# Shaping a nanobody against a bacterial DUF5615 protein

The starting design is a 120-residue nanobody with no well-defined predicted position on its target, a bacterial DUF5615 domain-containing protein.

Target sequence: MKTLRYLADLHISPLTCELLREAGYFVVRVSDVLCPAASDEEILRYARKHQMIIITQDLDFSALLAITNASQPSVITLRLAIPHPHSVAKILCQVLPGVEPDLVRGAIISVTEDKVKVRTLPVH

Starting nanobody: QVQLQESGGGLVQPGGSLRLSCAASGLTFSKYLASWYRQAPGKERELVATTLGIVGIIQYADSVKGRFTISRDNAKNTVSLQMNSLKPEDTAVYYCNLEDISSLDPPEYWGQGTQVTVSS

A model of the two together, with the target as the first chain:
């Protein structure tokens, strides 16, 4: 299997990304690879082309995937009350190993402090 | 035009070391994802090590962790793979790969490969 690649949107702290890299994950931020004015649709196209999994804190990507009936890319949506960078990195390190098969196949993963929900793509 | 040339392969005894080098011409190296792949006879090509300089990523296949070290020199446009404690299962053709991860339509470049043989 290929090493999974993650693309973090701008709301994900640079410190969170550094902590994930130290834990062995391939993570880049949108600002590392795309214009700061890139639209959500451009970010989705980029992630699809580079086989990247989006990490985000909002629902816009999930909504776009549902509307377009897309099977890729996978999206991880963080729904945390206070997303402190160390806490976010810790939660992701706990969650990601268990959902890697779903992320390969195409999924929307919703993460709260209490639970992880997996919804297989395409949404329909 | 971008060209990649690998060097440093050869025959070595188990437990020995080799240093592979990949020189790139025709590009500015710092934005590229640089990787070493290997392919043993009858097997699929597999990722060995990768580095992305813009964010400081370095990753290794589990089978080589602690034995292999990838490094890059952006001024010389080279990526190197130091291979220590070599085993017979490391025998393969090793390929250098560059991927422009900043592009929406990424060009990808491969070298011709260099043979590494670990045998007594």
């Amino acid at each position: 299997m290929k090493t999974l690649r993650y693309l973090a949107d701008l709301h994900i702290s640079p410190l969170t990304c550094e902590l994930l890299r130290e834990a062995g994950y391939f993570v880049v931020r949108v600002s590392d690879v795309l214009c700061p004015a890139a639209s959500d649709e451009e970010i989705l196209r980029y992630a699809r082309k580079h086989q990247m999994i989006i990490i985000t804190q909002d629902l816009d990507f999930s909504a776009l995937l549902a509307i377009t009936n897309a099977s890729q890319p996978s999206v991880i949506t963080l729904r945390l009350a206070i997303p402190h960078p160390h806490s976010v990195a810790k939660i992701l390190c706990q969650v990601l190993p268990g959902v890697e098969p779903d992320l390969v196949r195409g999924a929307i993963i919703s993460v709260t402090e209490d639970k992880v929900k997996v919804r297989t793509l395409p949404v329909h | 035009q971008v060209q990649l040339q690998e060097s440093g392969g050869g025959l070595v005894q188990p437990g020995g070391s080799l240093r592979l080098s990949c020189a790139a011409s025709g590009l500015t190296f710092s934005k590229y994802l640089a990787s070493w792949y290997r392919q043993a006879p009858g097997k699929e090509r597999e990722l060995v090590a990768t580095t992305l300089g813009i964010v400081g990523i370095i990753q290794y296949a589990d089978s080589v962790k602690g034995r292999f070290t990838i490094s890059r020199d952006n001024a010389k446009n080279t990526v190197s793979l130091q291979m220590n404690s070599l085993k017979p299962e490391d025998t393969a053709v090793y390929y250098c790969n560059l991927e422009d991860i900043s592009s929406l339509d990424p060009p990808e470049y491969w070298g011709q490969g260099t043979q590494v043989t670990v045998s007594s």

Every structure and outcome described here is computed, and none is measured. Numbering runs sequentially along each chain rather than following an antibody scheme. All substitutions are in the nanobody, whose binding loops are CDR1, CDR2 and CDR3.

## Round 1

In CDR3, I to M at position 101 and L to F at position 104 make the design rank far better, and both are kept. The nanobody now has a definite placement. Its M101 makes a backbone hydrogen bond to target Y46 and rests against target H50, while its F104 lies against target L34, E42 and Y46. An aromatic ring plausibly covers this partly helical surface better than leucine, though either substitution could drive the gain.

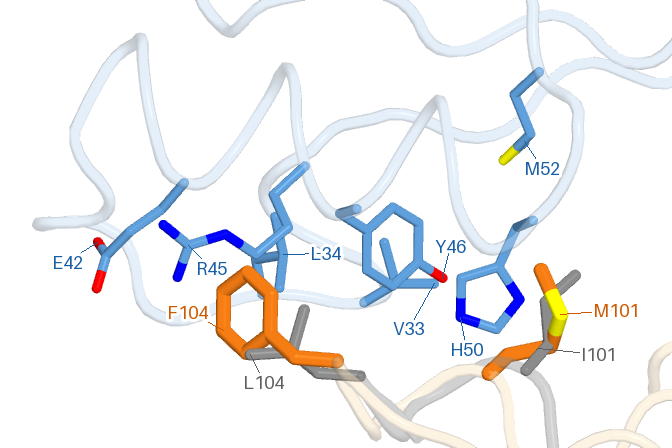
Positions 101 (I to M) and 104 (L to F) near target L34, Y46 and H50, with old side chains gray, new ones orange and target residues blue. Here and below, any dashes link polar atoms that lie close in one sampled model; only those that persist from model to model count as bonds in the text.

## Round 2

With L to F at position 52 and I to A at position 57, predicted affinity decreases sharply. In CDR2, L52 grazed target F26 and V28, and I57 leaned on target F26. The variant cannot be placed reliably, perhaps because alanine covers less of that ring.

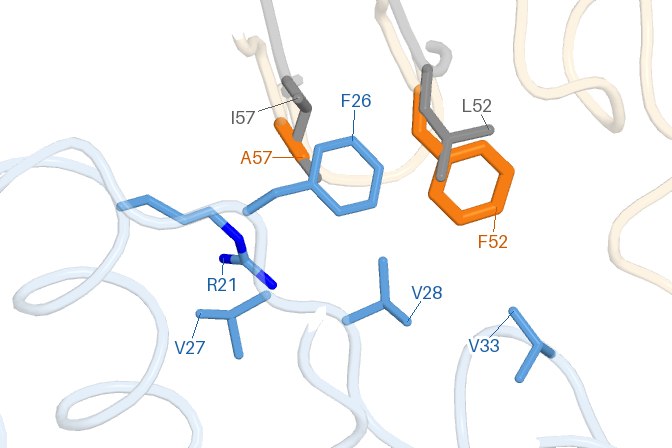
Positions 52 (L to F) and 57 (I to A) near target F26 and V28.

## Round 3

G to D at position 56 and I to T at position 58 leave the ranking essentially unchanged. Neither CDR2 position holds a consistent target contact before or after, which may explain the tolerance. The pair is not kept.

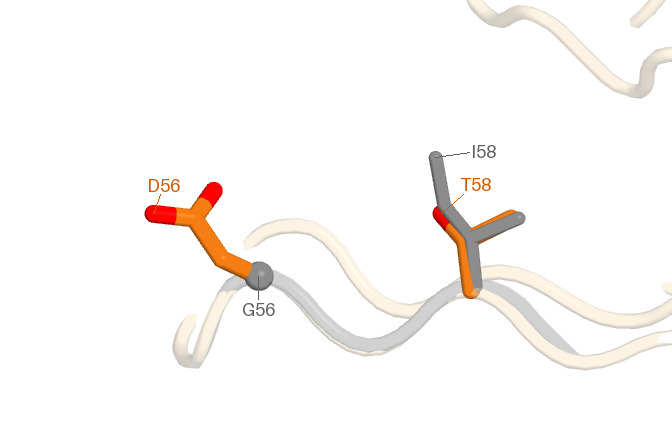
Positions 56 (G to D) and 58 (I to T), with no target residue close enough to draw.

## Round 4

Combining I to Y at position 57, E to W at position 99, D to H at position 100 and F to H at position 104 is expected to hurt greatly. No dependable complex emerges. Tryptophan cannot reproduce the salt bridge from binder E99 to target R5, and histidine is more polar than binder F104, so both are suspects.

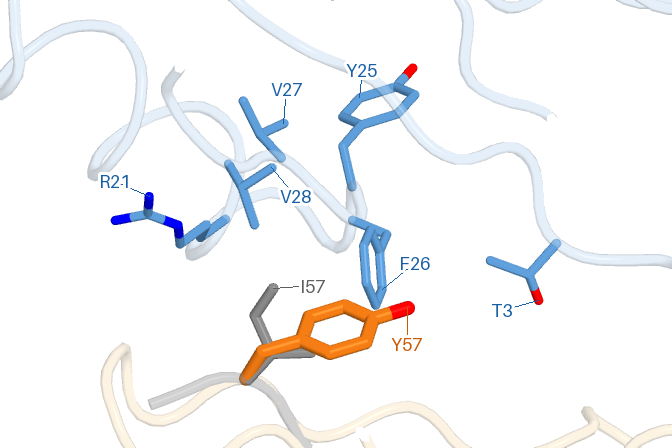
Position 57 (I to Y), overlaid on the earlier pose near target R21 and F26.

## Round 5

The design ranks better with S to D at position 30, L to F at position 52, G to D at position 56 and P to I at position 107. All four carry forward. Binder F52 presses on the target strand at V28, which leucine only brushed. Binder D56 lightly meets target R21, and the unchanged binder P106 gains contact with target K49. Positions 30 and 107 have no lasting contacts. Fuller hydrophobic packing by F52 is a plausible cause, but it is not tested alone.

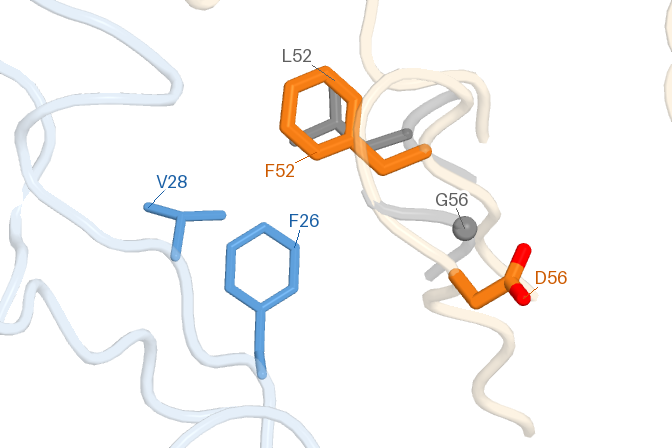
Positions 52 (L to F) and 56 (G to D) with target F26 and V28.

## Round 6

This round brings L to N at position 33, F to D at position 52, I to L at position 57 and E to R at position 99. It ranks far worse than the best design so far and loses its clear placement. Polar groups replace hydrophobic contacts with target F26 and V28, and a positive charge replaces the partner of target R5. Any of these could be costly.

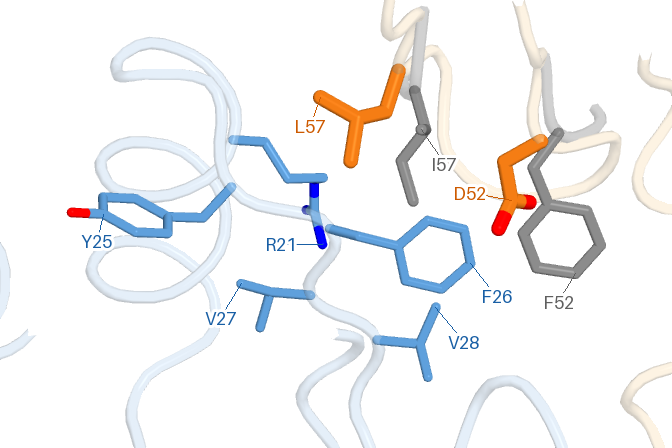
Positions 52 (F to D) and 57 (I to L), overlaid on the earlier pose near target F26 and V28.

## Round 7

After L to F at position 33, I to V at position 54, I to K at position 57 and F to L at position 104, predicted affinity decreases steeply. Binder L33 and I57 both met target F26, and binder F104 spanned target L34, E42, R45 and Y46. Disturbing both patches may be why the placement becomes uncertain.

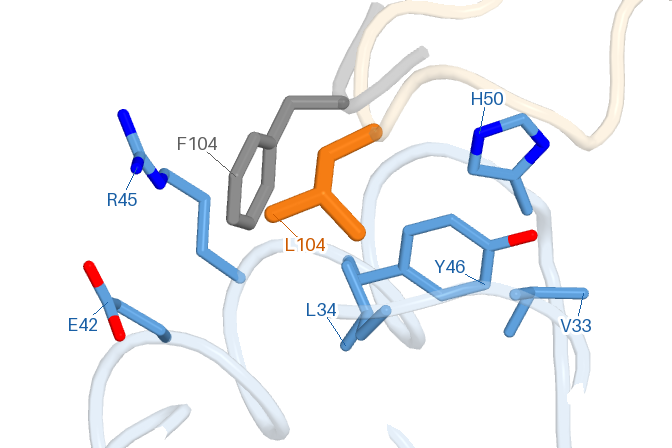
Position 104 (F to L), overlaid on the earlier pose near target L34, R45 and Y46.

## Round 8

F to M at position 52, I to W at position 57, D to Y at position 100 and P to S at position 106 together rank far worse. No convincing arrangement remains. Tryptophan may crowd target F26, and serine may loosen CDR3 where proline sat against target K49 and H50.

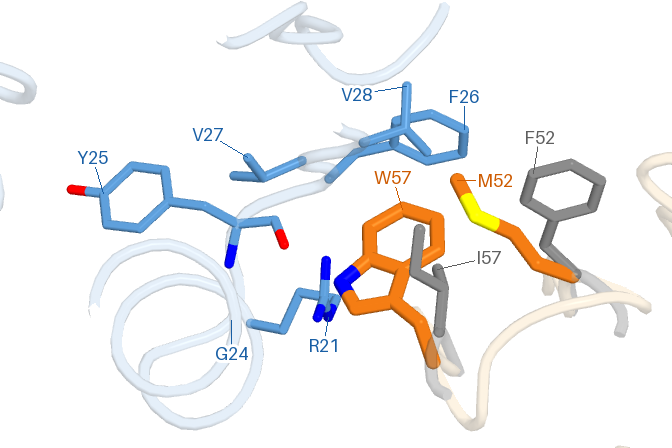
Positions 52 (F to M) and 57 (I to W), overlaid on the earlier pose near target F26 and V28.

## Round 9

I to A at position 57 with S to G at position 103 is expected to hurt. Binder A57 still contacts target F26, now joined by binder F52, and binder G103 retains the backbone hydrogen bond to target H50. The contacts alone do not explain the drop, though a smaller hydrophobic surface or a floppier loop might.

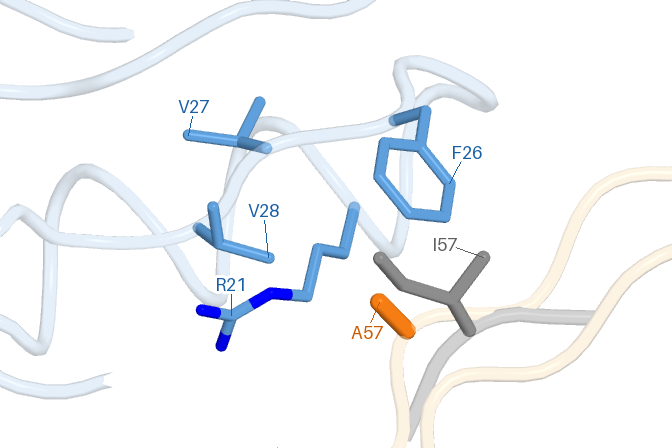
Position 57 (I to A) near target R21 and F26.

## Round 10

V to E at position 55 and S to L at position 103 give a design that ranks far worse, without a settled orientation. Binder V55 lay against target R21 and D32, so glutamate may be repelled by the aspartate despite the nearby arginine. Leucine might also crowd the backbone bond from position 103 to target H50.

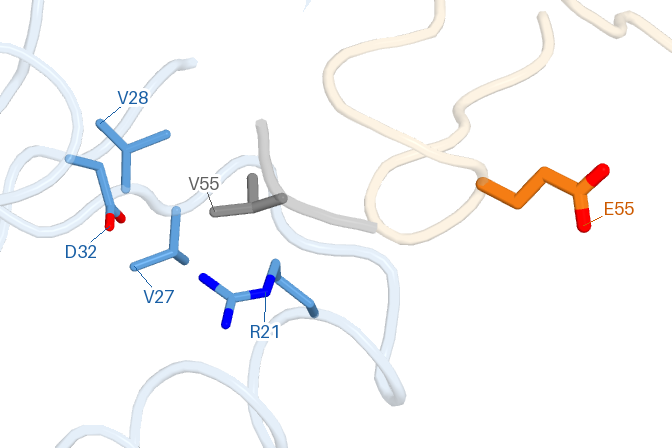
Position 55 (V to E), overlaid on the earlier pose near target R21 and D32.

## Round 11

With I to V at position 54 and I to A at position 57, predicted affinity decreases. Binder V54 meets target D32 more fully than isoleucine did, and binder T50 and F52 join A57 at target F26. However, binder Q59 trades its hydrogen bond to the backbone of target G24 for contact with target T3. Extra contacts need not mean a better fit.

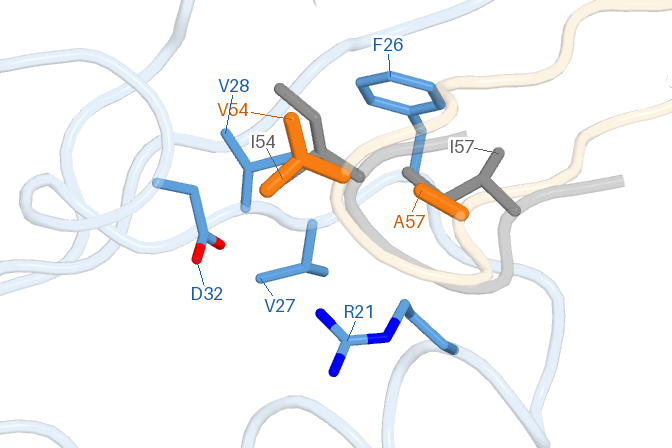
Positions 54 (I to V) and 57 (I to A) near target D32 and F26.

## Round 12

The substitutions are L to N at position 33, I to Y at position 57, M to F at position 101 and E to D at position 108. They are expected to hurt badly, and the complex becomes ill-defined. The aliphatic partners of target F26 turn polar or bulky. Phenylalanine could still make the backbone bond from position 101 to target Y46, but its ring may fit poorly.

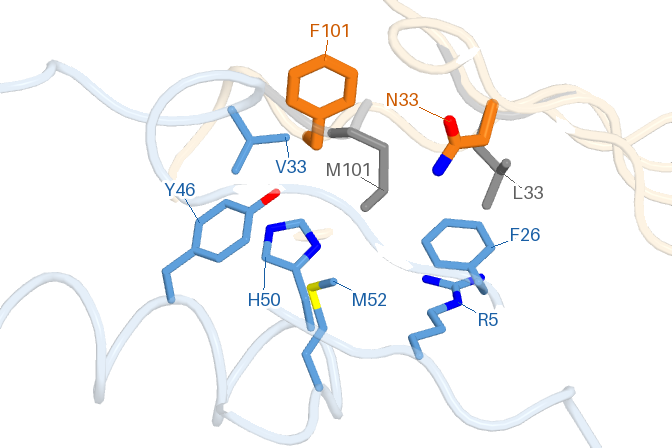
Positions 33 (L to N) and 101 (M to F), overlaid on the earlier pose near target F26 and Y46.

## Round 13

Making I to N at position 54, Q to Y at position 59, S to K at position 102 and F to Y at position 104 yields a variant that ranks far worse and has no trustworthy placement. Possible causes include losing the hydrogen bond from binder Q59 to target G24 and adding a hydroxyl to the well-packed binder F104.

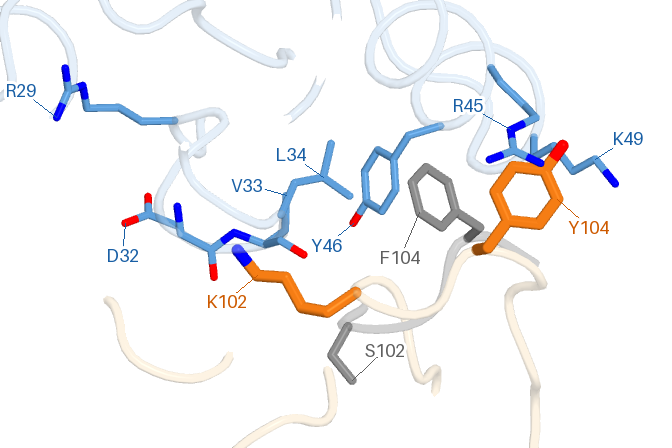
Positions 102 (S to K) and 104 (F to Y), overlaid on the earlier pose near target V33, L34 and Y46.

## Round 14

When I to A at position 57 accompanies I to T at position 58, predicted affinity decreases greatly. Binder A57 stays on target F26, and position 58 still has no regular partner. Binder L33, F52 and Q59 even gain contacts with target R5, F26 and T3, respectively. These contacts do not account for so large a loss, although alanine at 57 recurs in poorer designs.

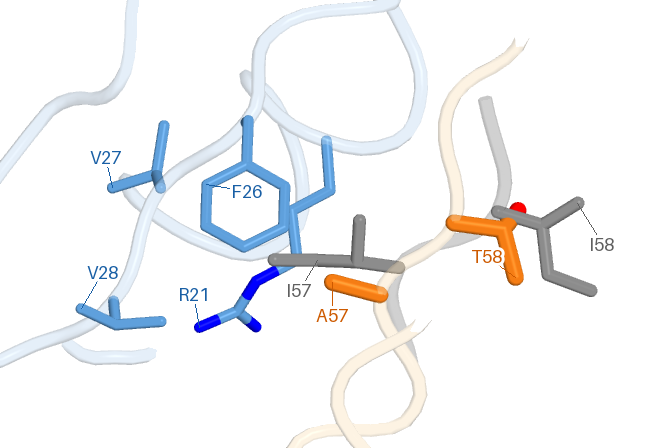
Positions 57 (I to A) and 58 (I to T) with target R21 and F26.

## Round 15

With A to M at position 34 and I to V at position 54, predicted affinity increases, and both are kept. Binder V54 sits against target D32, which isoleucine only skimmed, and binder K31 now reaches that aspartate too. The shorter valine may let the loops settle closer, this time with binder I57 intact. Binder M34, in CDR1, has no persistent target contact but could contribute indirectly.

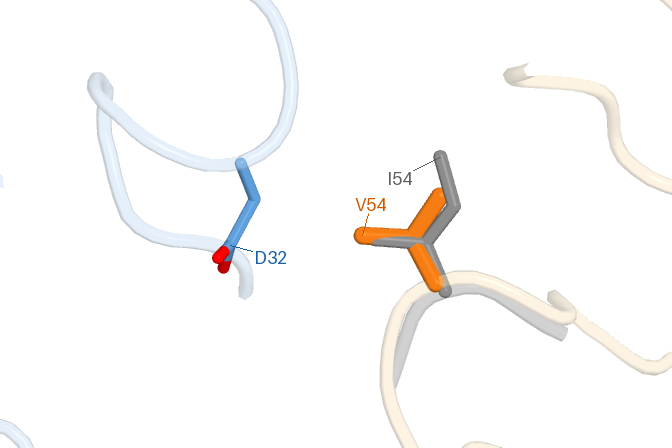
Position 54 (I to V) beside target D32.

## Round 16

K to Y at position 31 and E to W at position 99 rank far worse than the best design so far, leaving the placement unresolved. The pair removes the lysine beside target D32 and the salt bridge to target R5, suggesting that charge matching matters here.

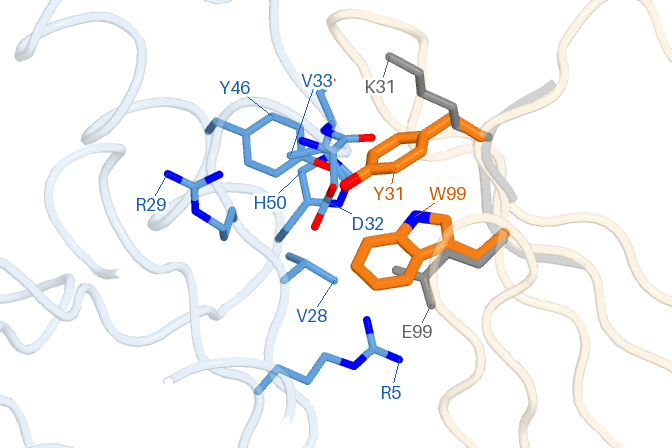
Positions 31 (K to Y) and 99 (E to W), overlaid on the earlier pose near target D32 and R5.

## Round 17

L to P at position 33 with D to R at position 100 is expected to hurt severely, and no clear binding mode survives. Proline may distort CDR1 where leucine met target F26. Binder D100 only brushed target H50, but arginine reverses its charge near a basic stretch of helix.

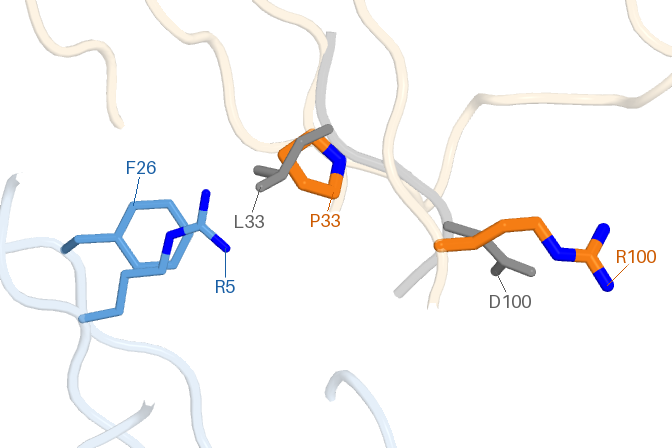
Positions 33 (L to P) and 100 (D to R), overlaid on the earlier pose near target R5 and F26.

## Round 18

Here K to L at position 31, Q to M at position 59, F to N at position 104 and P to L at position 106 combine, and the design ranks far worse. Binder L31 scarcely reaches target D32, while binder N104 and L106 only graze the target helix carrying K49. Binder M59 lies against target Y25 and F26 but lacks the hydrogen bond to target G24. New contacts from binder V55 to target D32 and binder E99 to target H50 apparently cannot compensate.

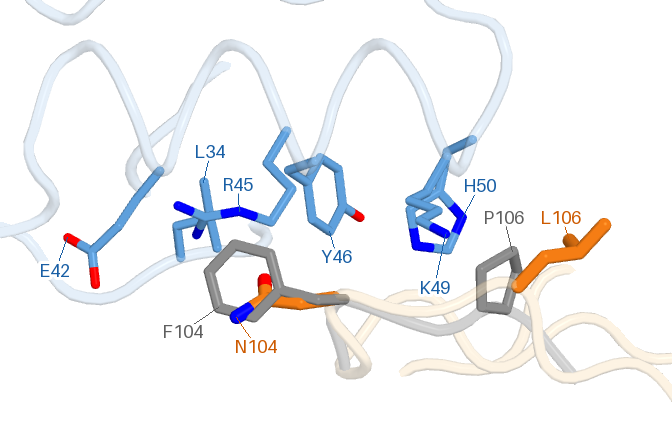
Positions 104 (F to N) and 106 (P to L) near target Y46, K49 and H50.

## The resulting design and what the target favors

The best design overall comes from round 15. It carries the substitutions of rounds 1, 5 and 15, ranks far better than the start, and has a confidently predicted interface.

Final nanobody: QVQLQESGGGLVQPGGSLRLSCAASGLTFDKYLMSWYRQAPGKERELVATTFGVVDIIQYADSVKGRFTISRDNAKNTVSLQMNSLKPEDTAVYYCNLEDMSSFDPIEYWGQGTQVTVSS

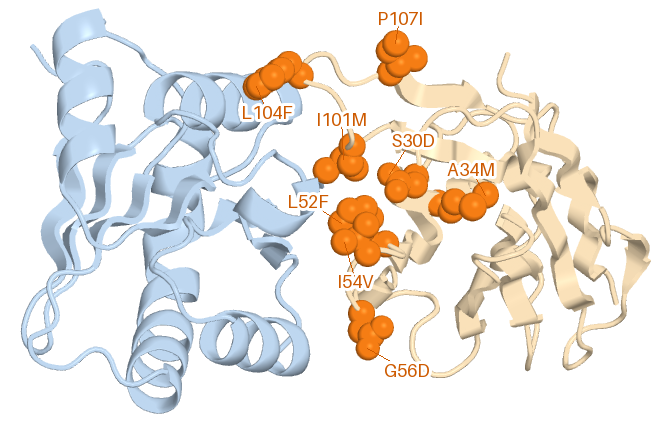
The whole final complex, with the target pale blue, the binder pale orange and side chains that differ from the start as orange spheres.

The predictions favor a CDR3 that lies along the target helix from E42 to H50. Binder F104 supplies a nonpolar ring against target L34, E42, R45 and Y46. Binder M101 and S103 make backbone hydrogen bonds to target Y46 and H50, and binder P106 rests on target K49 and H50. Acidic binder residues E99 and D105 form salt bridges with target R5 and K49.

They also favor hydrophobic cover around target F26 and V28, with aliphatic binder L33 and I57 on the former and aromatic binder F52 on the latter. Nearby, binder Q59 bonds to the backbone of target G24, the compact binder V55 meets target R21, and binder V54 and K31 meet target D32.

The predictions disfavor designs that replace binder L33, I57, E99, F104 or P106, while positions 30, 34, 56 and 107 can accept change. Because substitutions always come in groups, these individual preferences are inferences. Together they argue against shrinking, enlarging or adding polarity to the main hydrophobic contacts, and against removing the negative charge that faces target R5.